# Interface Mutants of a Nanobody Against a Putative Acetyltransferase from Actinomycetes

The target was a putative acetyltransferase from Actinomycetes, possibly one domain of the full protein.

Target sequence: MTHRARGRGLTARAAATVAQWALTERGLERLELGHRVNNPASGAVARAAGFVKEGTERGKFLIDGQRFDVDTYGRLRTDPAPAFDSLPLRAGE

Starting nanobody sequence: QVQLVESGGGLVQAGDSLRLSCAASGRTFIFNLDGWFRQALGKEREFVAVIESLTGSTYYTDSVKGRFTISRDNAKNTVYLQMNSLKPEDTAVYYCARTLFSLGDDADSSEEYDYWGQGTQVTVSS

Folding the sequences together gives this model.
């Protein structure tokens, strides 16, 4: 099993880079994202990458006999880009 | 409410090819991963292959590299596993699975996958 990478900032930059690529190079107009509520780090990454929370789908997943809610997010091509340094890739990482 | 339905399994001879399909319903999220896992009788479920929905990047377990190809048809919301040069060791129930949110760090871990199909049997006789 691999462990998650370093700090949340590197993960958020990667997510923002993929999202920006999807909205520009692939020409998509809207991106959707969801995460289980018991994984709040995913929500922090989504918000840092410029996604806006749009709702919660109650009881969406059943894992080992327990139901979990899913937070859902959207990002539009016309939304402001998230705040980053001018380079999409941070030095040395 | 995503549902995953596998098809294309069957009984074949060693050296044959099969193509598995995984039809998904429901929304596709940007950070979905689509994967195939398999479980042989008496063994734990093991990772086979994964494709990232948006980028198309793929990754395979070592025992299938060069023989299996995962691909995705976005218009049909369907993931495929093309299995060439099949061996008796490939005999298993094959499951497709989808992550809700992953950037790929644990793509080979079944615990990362949120949606699972019911499986399709592949049997390779010698």

All structures and outcomes below were computed, not measured: they are in silico predictions of binding, taken from a model's interface score.

## CDR1 and CDR2 beside the target's helices

The first mutant carried the replacement T to V at position 28, in CDR1 of the binder. T28 had no steady contact with the target. The predicted effect was neutral, and the starting design remained the incumbent. V28 made no steady contact either, so a swap of a hydroxyl for a methyl group probably had little to act on here.

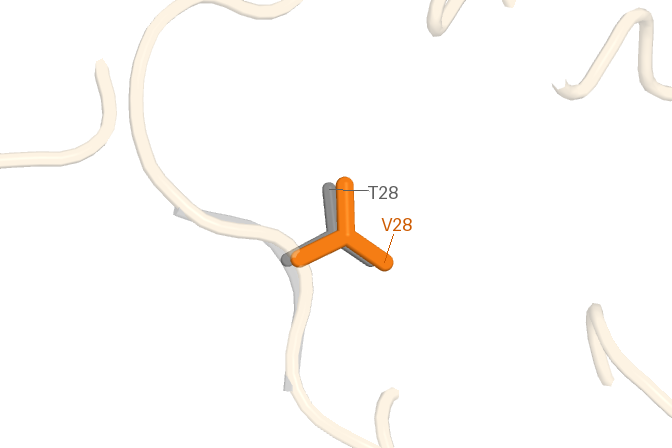
Close-up of T28V, with the old side chain in gray and the new one in orange; target residues would be blue, but none is close enough to be drawn. Dashes in these pictures mark polar contacts in a single prediction; the description keeps to bonds found in a majority of the models.

The next mutant changed S to E at position 53, in CDR2. S53 also lacked a steady target contact. The predicted effect was strongly positive, and S53E became the incumbent. E53 itself still touched nothing steadily, but the modelled pose shifted. The neighboring L54 gave up W21 and a backbone hydrogen bond to R26, and packed instead on A14, A15 and V18 of a target helix. That nonpolar packing may have contributed, though the contacts do not show how E53 brought it about.

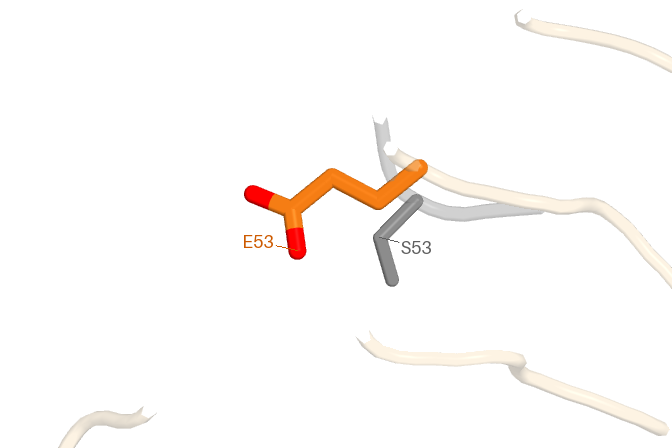
Close-up of S53E, with the old binder laid onto the new pose; no target residue is close enough to be drawn.

Position 28 was then changed from T to I. In the incumbent, T28 made only marginal contact with the target's E32. The mutant scored level with the incumbent, which was kept. I28 touched E32 just as lightly, so the added nonpolar bulk apparently found no surface to cover.

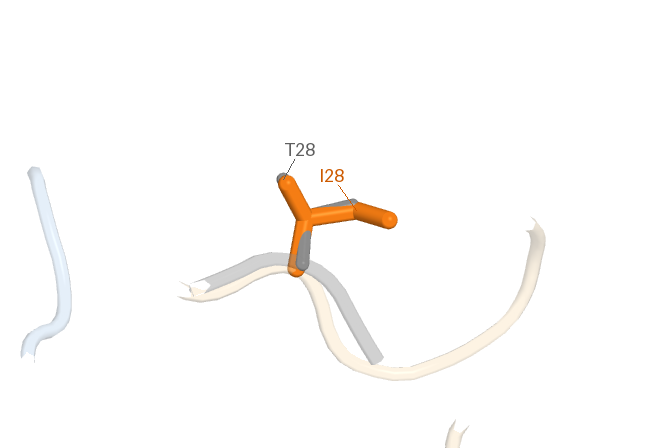
Close-up of T28I; no target residue is close enough to be drawn.

A double mutant combined F to W at position 31, in CDR1, with L to F at position 54, in CDR2. F31 had packed on A15, V18, L33 and F51 of the target, and L54 on A14, A15 and V18. This mutant scored far below the incumbent and was dropped. The model settled on no reliable pose, so the new contacts could not be read. Both replacements added bulk against the same helix, and crowding is a plausible cause, but the pair does not show which one did the harm.

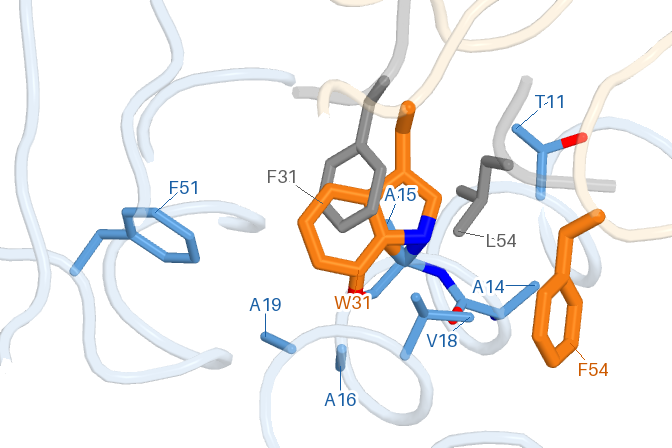
Close-up of F31W and L54F, with target residues T11, A14, A15, A16, V18, A19 and F51.

## CDR3 between N39 and R36

In CDR3, S was replaced by F at position 102. S102 had formed a hydrogen bond with the target's N39. The predicted effect was strongly negative, and the incumbent stood. No dependable pose emerged for F102. Its large nonpolar ring could not replace a hydrogen bond to a polar asparagine, which may be part of the reason.

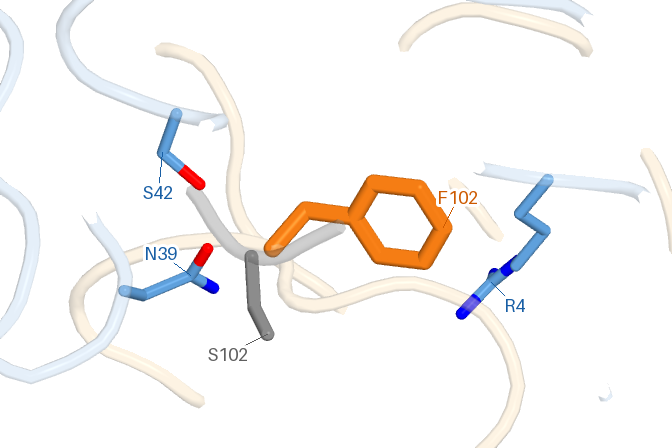
Close-up of S102F, with the variant laid onto the earlier design's pose and target residues R4, N39 and S42.

Further along CDR3, D was replaced by A at position 114. D114 had formed a salt bridge with the target's R36 and packed on F61. The mutant scored plainly below the incumbent and was not carried forward. A114 still packed on F61, and also on I63, while E112 of the binder picked up a salt bridge with R36 and L103 a contact with T11. These gains evidently did not make up for the change, and the lost charge pairing at position 114 is the likeliest cause.

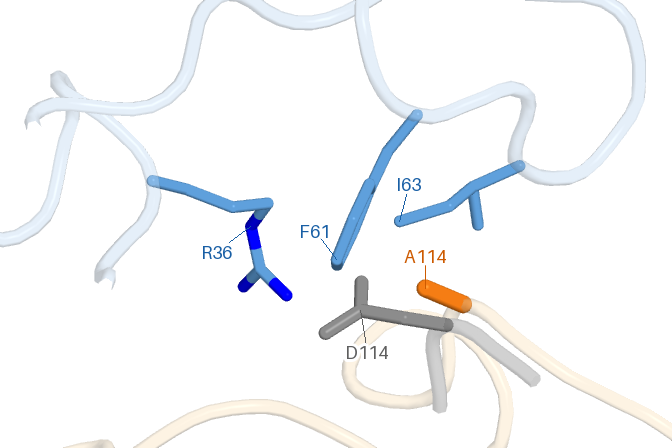
Close-up of D114A, with target residues R36, F61 and I63.

The replacement L to A at position 103 tested a CDR3 residue that packed on A41, S42 and V45 and made a backbone hydrogen bond to S42. No real change was predicted, and the incumbent stayed in place. A103 kept all of these contacts, while D105 of the binder gained a hydrogen bond to N39. The smaller side chain seems to have been enough for this patch.

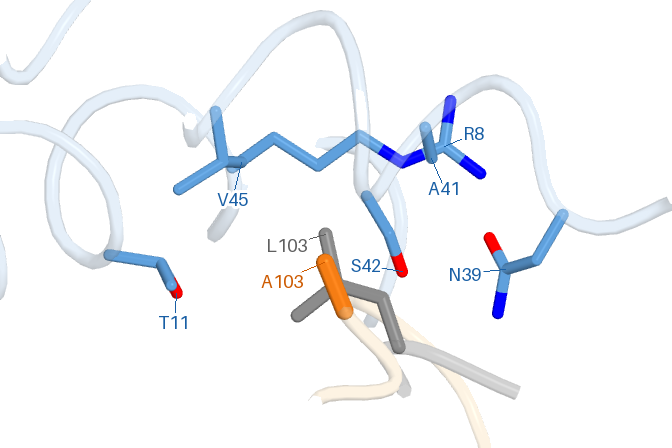
Close-up of L103A, with target residues R8, T11, N39, A41, S42 and V45.

## Position 31 and the middle of CDR3

The next mutant put K in place of F at position 31. F31 packed on A15, V18, L33 and F51, a largely nonpolar group. The predicted effect was strongly negative, and F31 was retained. The model gave no trustworthy placement for K31. Burying a positive charge among nonpolar side chains is costly, which probably explains the drop.

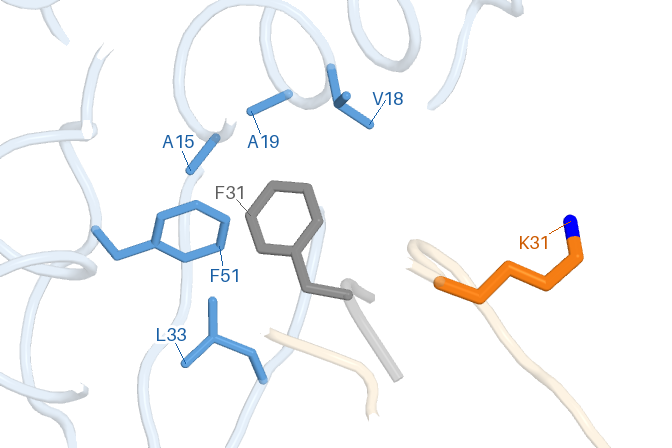
Close-up of F31K, with target residues A15, V18, A19, L33 and F51.

Another double mutant joined T to V at position 28 with G to Q at position 104, in CDR3. T28 made only a slight contact with E32, while G104 made a backbone hydrogen bond to the target's R4. The pair scored plainly above the incumbent and replaced it. V28 touched E32 as lightly as before, whereas Q104 formed a hydrogen bond with N39. A polar side chain suits that asparagine, so Q104 may have brought the gain. T28V had been neutral in the starting design, which fits this reading, but G104Q was never modelled alone.

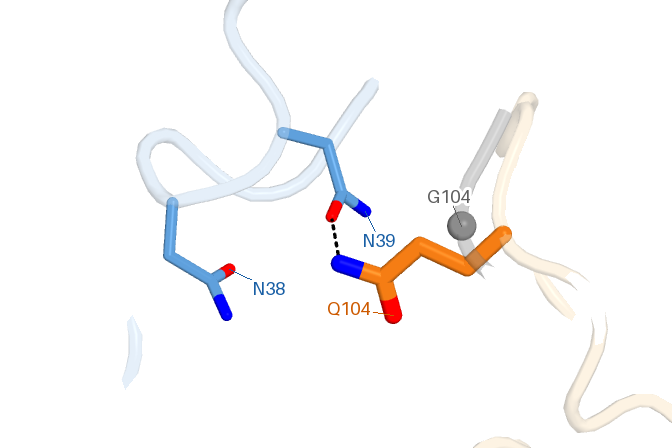
Close-up of G104Q, with target residues N38 and N39.

## The acidic stretch and the core of CDR3

At position 112, E was replaced by N. E112 had made a backbone hydrogen bond to R36 of the target. The predicted effect was negative, plainly though not drastically, and E112 stayed. N112 hardly reached R36, and the neighboring E111 lost its own backbone hydrogen bond to the same residue. Removing a negative charge beside an arginine probably weakened this corner as well.

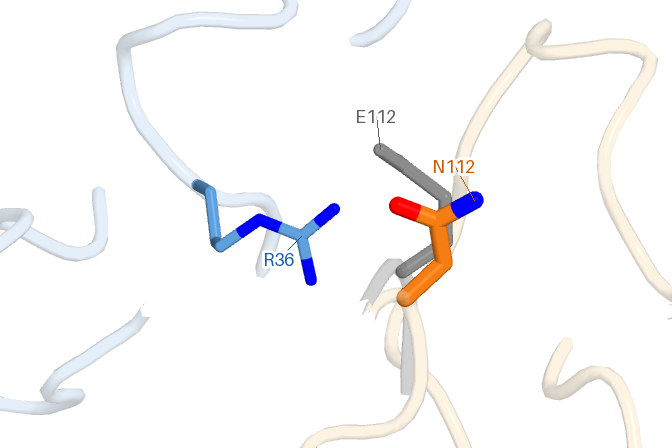
Close-up of E112N, with target residue R36.

Two CDR3 replacements then came together: F to P at position 101 and E to M at position 111. F101 had packed on L33, S42 and V45, with a backbone-to-backbone hydrogen bond to G34 and a backbone hydrogen bond to S42. E111 had made a backbone hydrogen bond to R36, although its charge lay close to the like charge of D64. The mutant scored far below the incumbent, which was kept. No reliable pose was found. Losing the aromatic ring of F101 may well have mattered, but the effect of E111M cannot be separated from it.

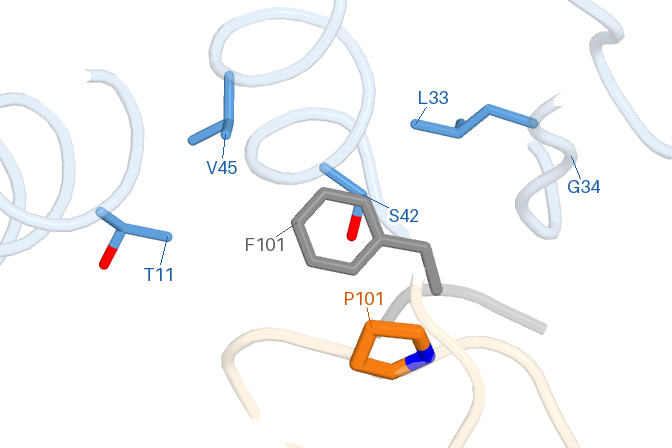
Close-up of F101P, with the variant laid onto the earlier design's pose and target residues T11, L33, G34, S42 and V45.

## Side chains along the target's central strand

In CDR1, F was replaced by S at position 29. F29 had packed on E32, L33 and G34, along one strand of the target. The predicted effect was strongly negative, and F29 was kept. The model could not place the mutant dependably, so no contacts were available to explain the result. Serine's much smaller side chain, which covers less of the strand, is one possible cause.

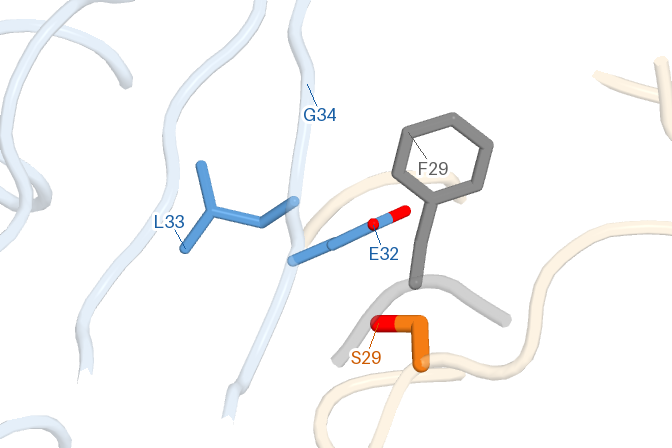
Close-up of F29S, with target residues E32, L33 and G34.

The replacement L to N at position 100 followed, in CDR3. L100 had packed on G34, H35, F61 and V70. This mutant scored below the incumbent by a plain margin and was set aside. N100 packed on L33 and G34, and its side chain made a hydrogen bond to the backbone of G34, but contact with F61 and V70 was gone. Elsewhere, F101 lost its backbone hydrogen bond with G34 and Q104 lost its bond to N39, while S102 gained one to N39. A polar asparagine was probably a poor substitute for leucine beside F61 and V70.

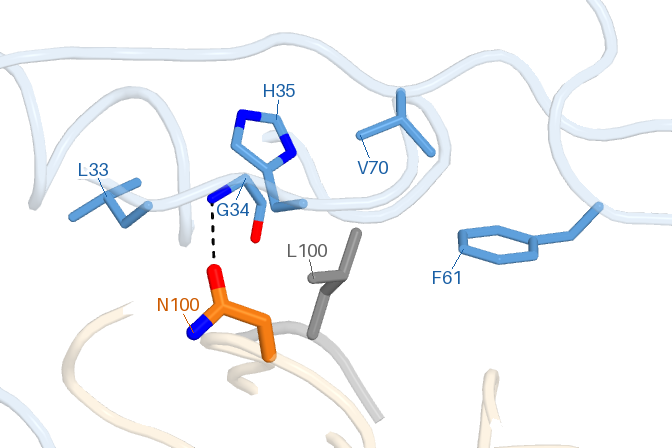
Close-up of L100N, with target residues L33, G34, H35, F61 and V70.

Position 31 was next changed from F to L, which kept the residue nonpolar. F31 still packed on A15, V18, L33 and F51. Even so, the predicted effect was strongly negative, and the incumbent held. L31 reached A15 and V18 but no longer L33 or F51. I30 also lost L33, L54 lost V18, and F101 lost its backbone hydrogen bond to S42. Leucine is smaller than phenylalanine and has no aromatic ring, so it probably filled the site less well.

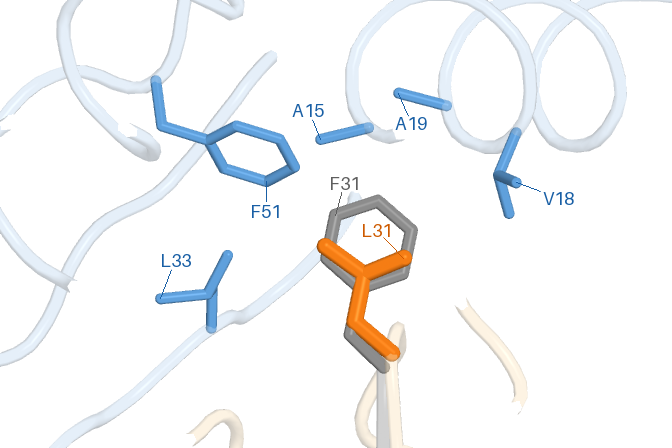
Close-up of F31L, with target residues A15, V18, A19, L33 and F51.

## The start of CDR3 and the charged edge of CDR1

At position 99, where CDR3 begins, T was replaced by R. T99 had no steady contact with the target. The mutant scored plainly above the incumbent and took its place. R99 made no steady contact either. Elsewhere, E112 gained a salt bridge with R36, while L100 lost its contact with H35. The new salt bridge may account for the gain, but the contacts do not reveal how R99 led to it.

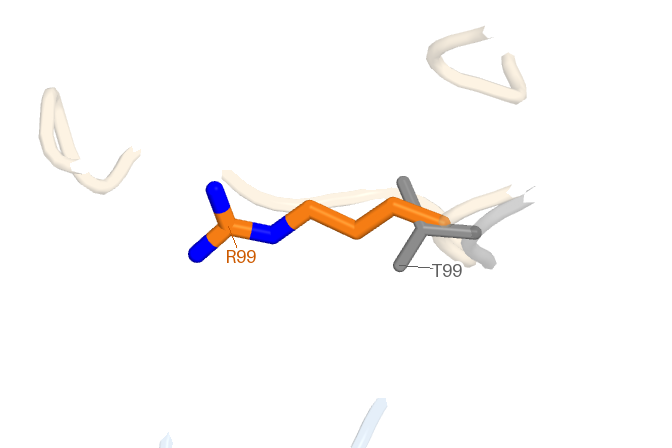
Close-up of T99R; no target residue is close enough to be drawn.

Position 29 was revisited with F to E. F29 packed on E32, L33 and G34, as before. No meaningful change was predicted, and the incumbent remained. E29 kept only the contact with E32, another acidic residue, so the contacts do not explain why the replacement was tolerated. The result did show that an aromatic ring was not strictly required here. Glutamate is considerably larger than serine, which may be why the two fared differently.

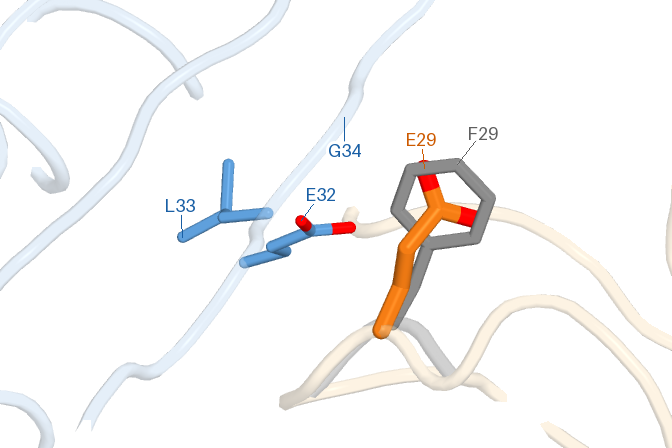
Close-up of F29E, with target residues E32, L33 and G34.

The replacement F to Y at position 31 kept the aromatic ring and added a hydroxyl group. F31 had packed on A15, V18, L33 and F51. The mutant nonetheless scored far below the incumbent, and F31 stayed. No dependable pose was obtained for Y31. A polar hydroxyl among mostly nonpolar neighbors is the likely difficulty.

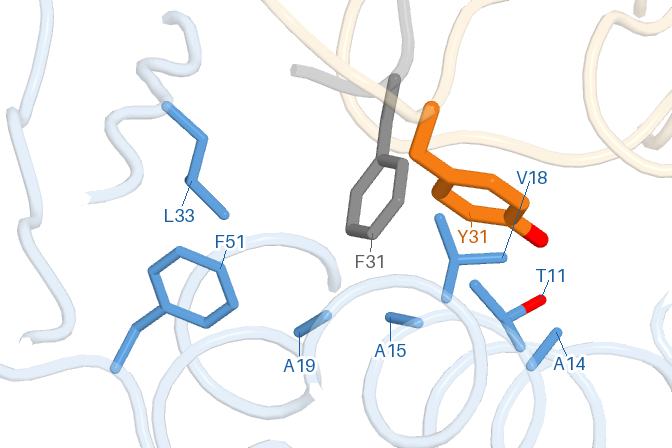
Close-up of F31Y, with target residues T11, A14, A15, V18, A19, L33 and F51.

A double mutant in CDR1 paired R to I at position 27 with F to L at position 29. R27 had formed salt bridges with E32 and E57 of the target, despite lying near the like charge of K60, and F29 had packed on E32, L33 and G34. The predicted effect was strongly negative, and neither replacement was kept. I27 and L29 each packed only on E32. Loss of the positive charge facing two acidic residues is a likely cause, but R27I was not tested apart from F29L.

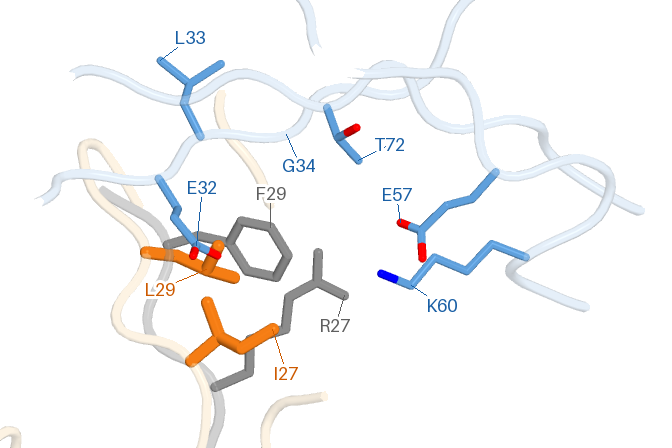
Close-up of R27I and F29L, with target residues E32, L33, G34, E57, K60 and T72.

## Position 114 beside R36 and F61

The last mutant repeated D to A at position 114, now in the improved background. D114 again formed a salt bridge with R36 and packed on F61. The mutant scored far below the incumbent, a larger drop than the same replacement had produced earlier. A114 packed on F61 alone. L100 regained H35, but F101 lost its backbone hydrogen bonds to G34 and S42, and E111 lost its own to R36. Loss of the negative charge facing R36 again offers the simplest explanation.

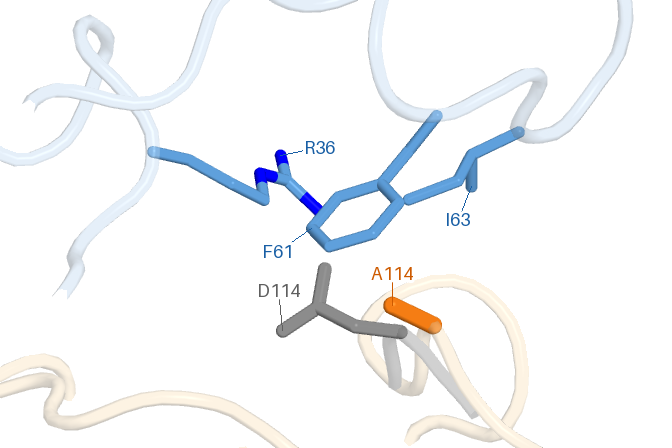
Close-up of D114A, with target residues R36, F61 and I63.

## The final complex

The best design overall was therefore the incumbent carrying S53E, T28V, G104Q and T99R. It scored far above the starting design, and its modelled interface was well defined.

Final nanobody sequence: QVQLVESGGGLVQAGDSLRLSCAASGRVFIFNLDGWFRQALGKEREFVAVIEELTGSTYYTDSVKGRFTISRDNAKNTVYLQMNSLKPEDTAVYYCARRLFSLQDDADSSEEYDYWGQGTQVTVSS

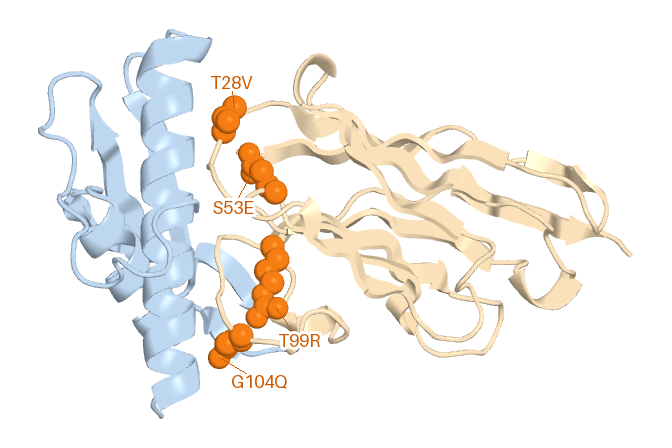
The whole final complex, with the target in pale blue, the binder in pale orange and the side chains that differ from the start as orange spheres.

## What this target wants from a binder

The predictions favored a phenylalanine at position 31 above all. It sat against A15, V18, L33 and F51 of the target, and lysine, leucine and tyrosine each brought a large predicted loss. Tryptophan failed too, though only alongside L54F. This site appeared to want a nonpolar aromatic side chain of phenylalanine's size. L54 packed on the same helix, but its own importance was not isolated.

Around R36, the predictions favored negative charge. Alanine at position 114 was unfavorable in both backgrounds, and asparagine at position 112 was also unfavorable. On the opposite charge, R27 faced E32 and E57, and a positive side chain looked suitable there, although its only test was shared with F29L.

Beside F61 and V70, position 100 favored nonpolar leucine over asparagine. F101 packed on L33, S42 and V45 and looked worth keeping, but proline was tried there only together with E111M. Near N39, polar side chains seemed the better choice: phenylalanine at position 102 was strongly unfavorable, while glutamine at position 104 came with a gain that it shared with T28V.

Some positions were more forgiving. Alanine was tolerated at position 103, as were valine and isoleucine at position 28. Position 29 accepted glutamate but not serine, so its needs remained unclear.

Finally, S53E and T99R were predicted to help without steady target contacts of their own. Residues at the rim of the interface were therefore worth testing too, even where the contacts could not explain the benefit. What the predictions most clearly advised against was altering F31 or removing the acidic side chain at position 114.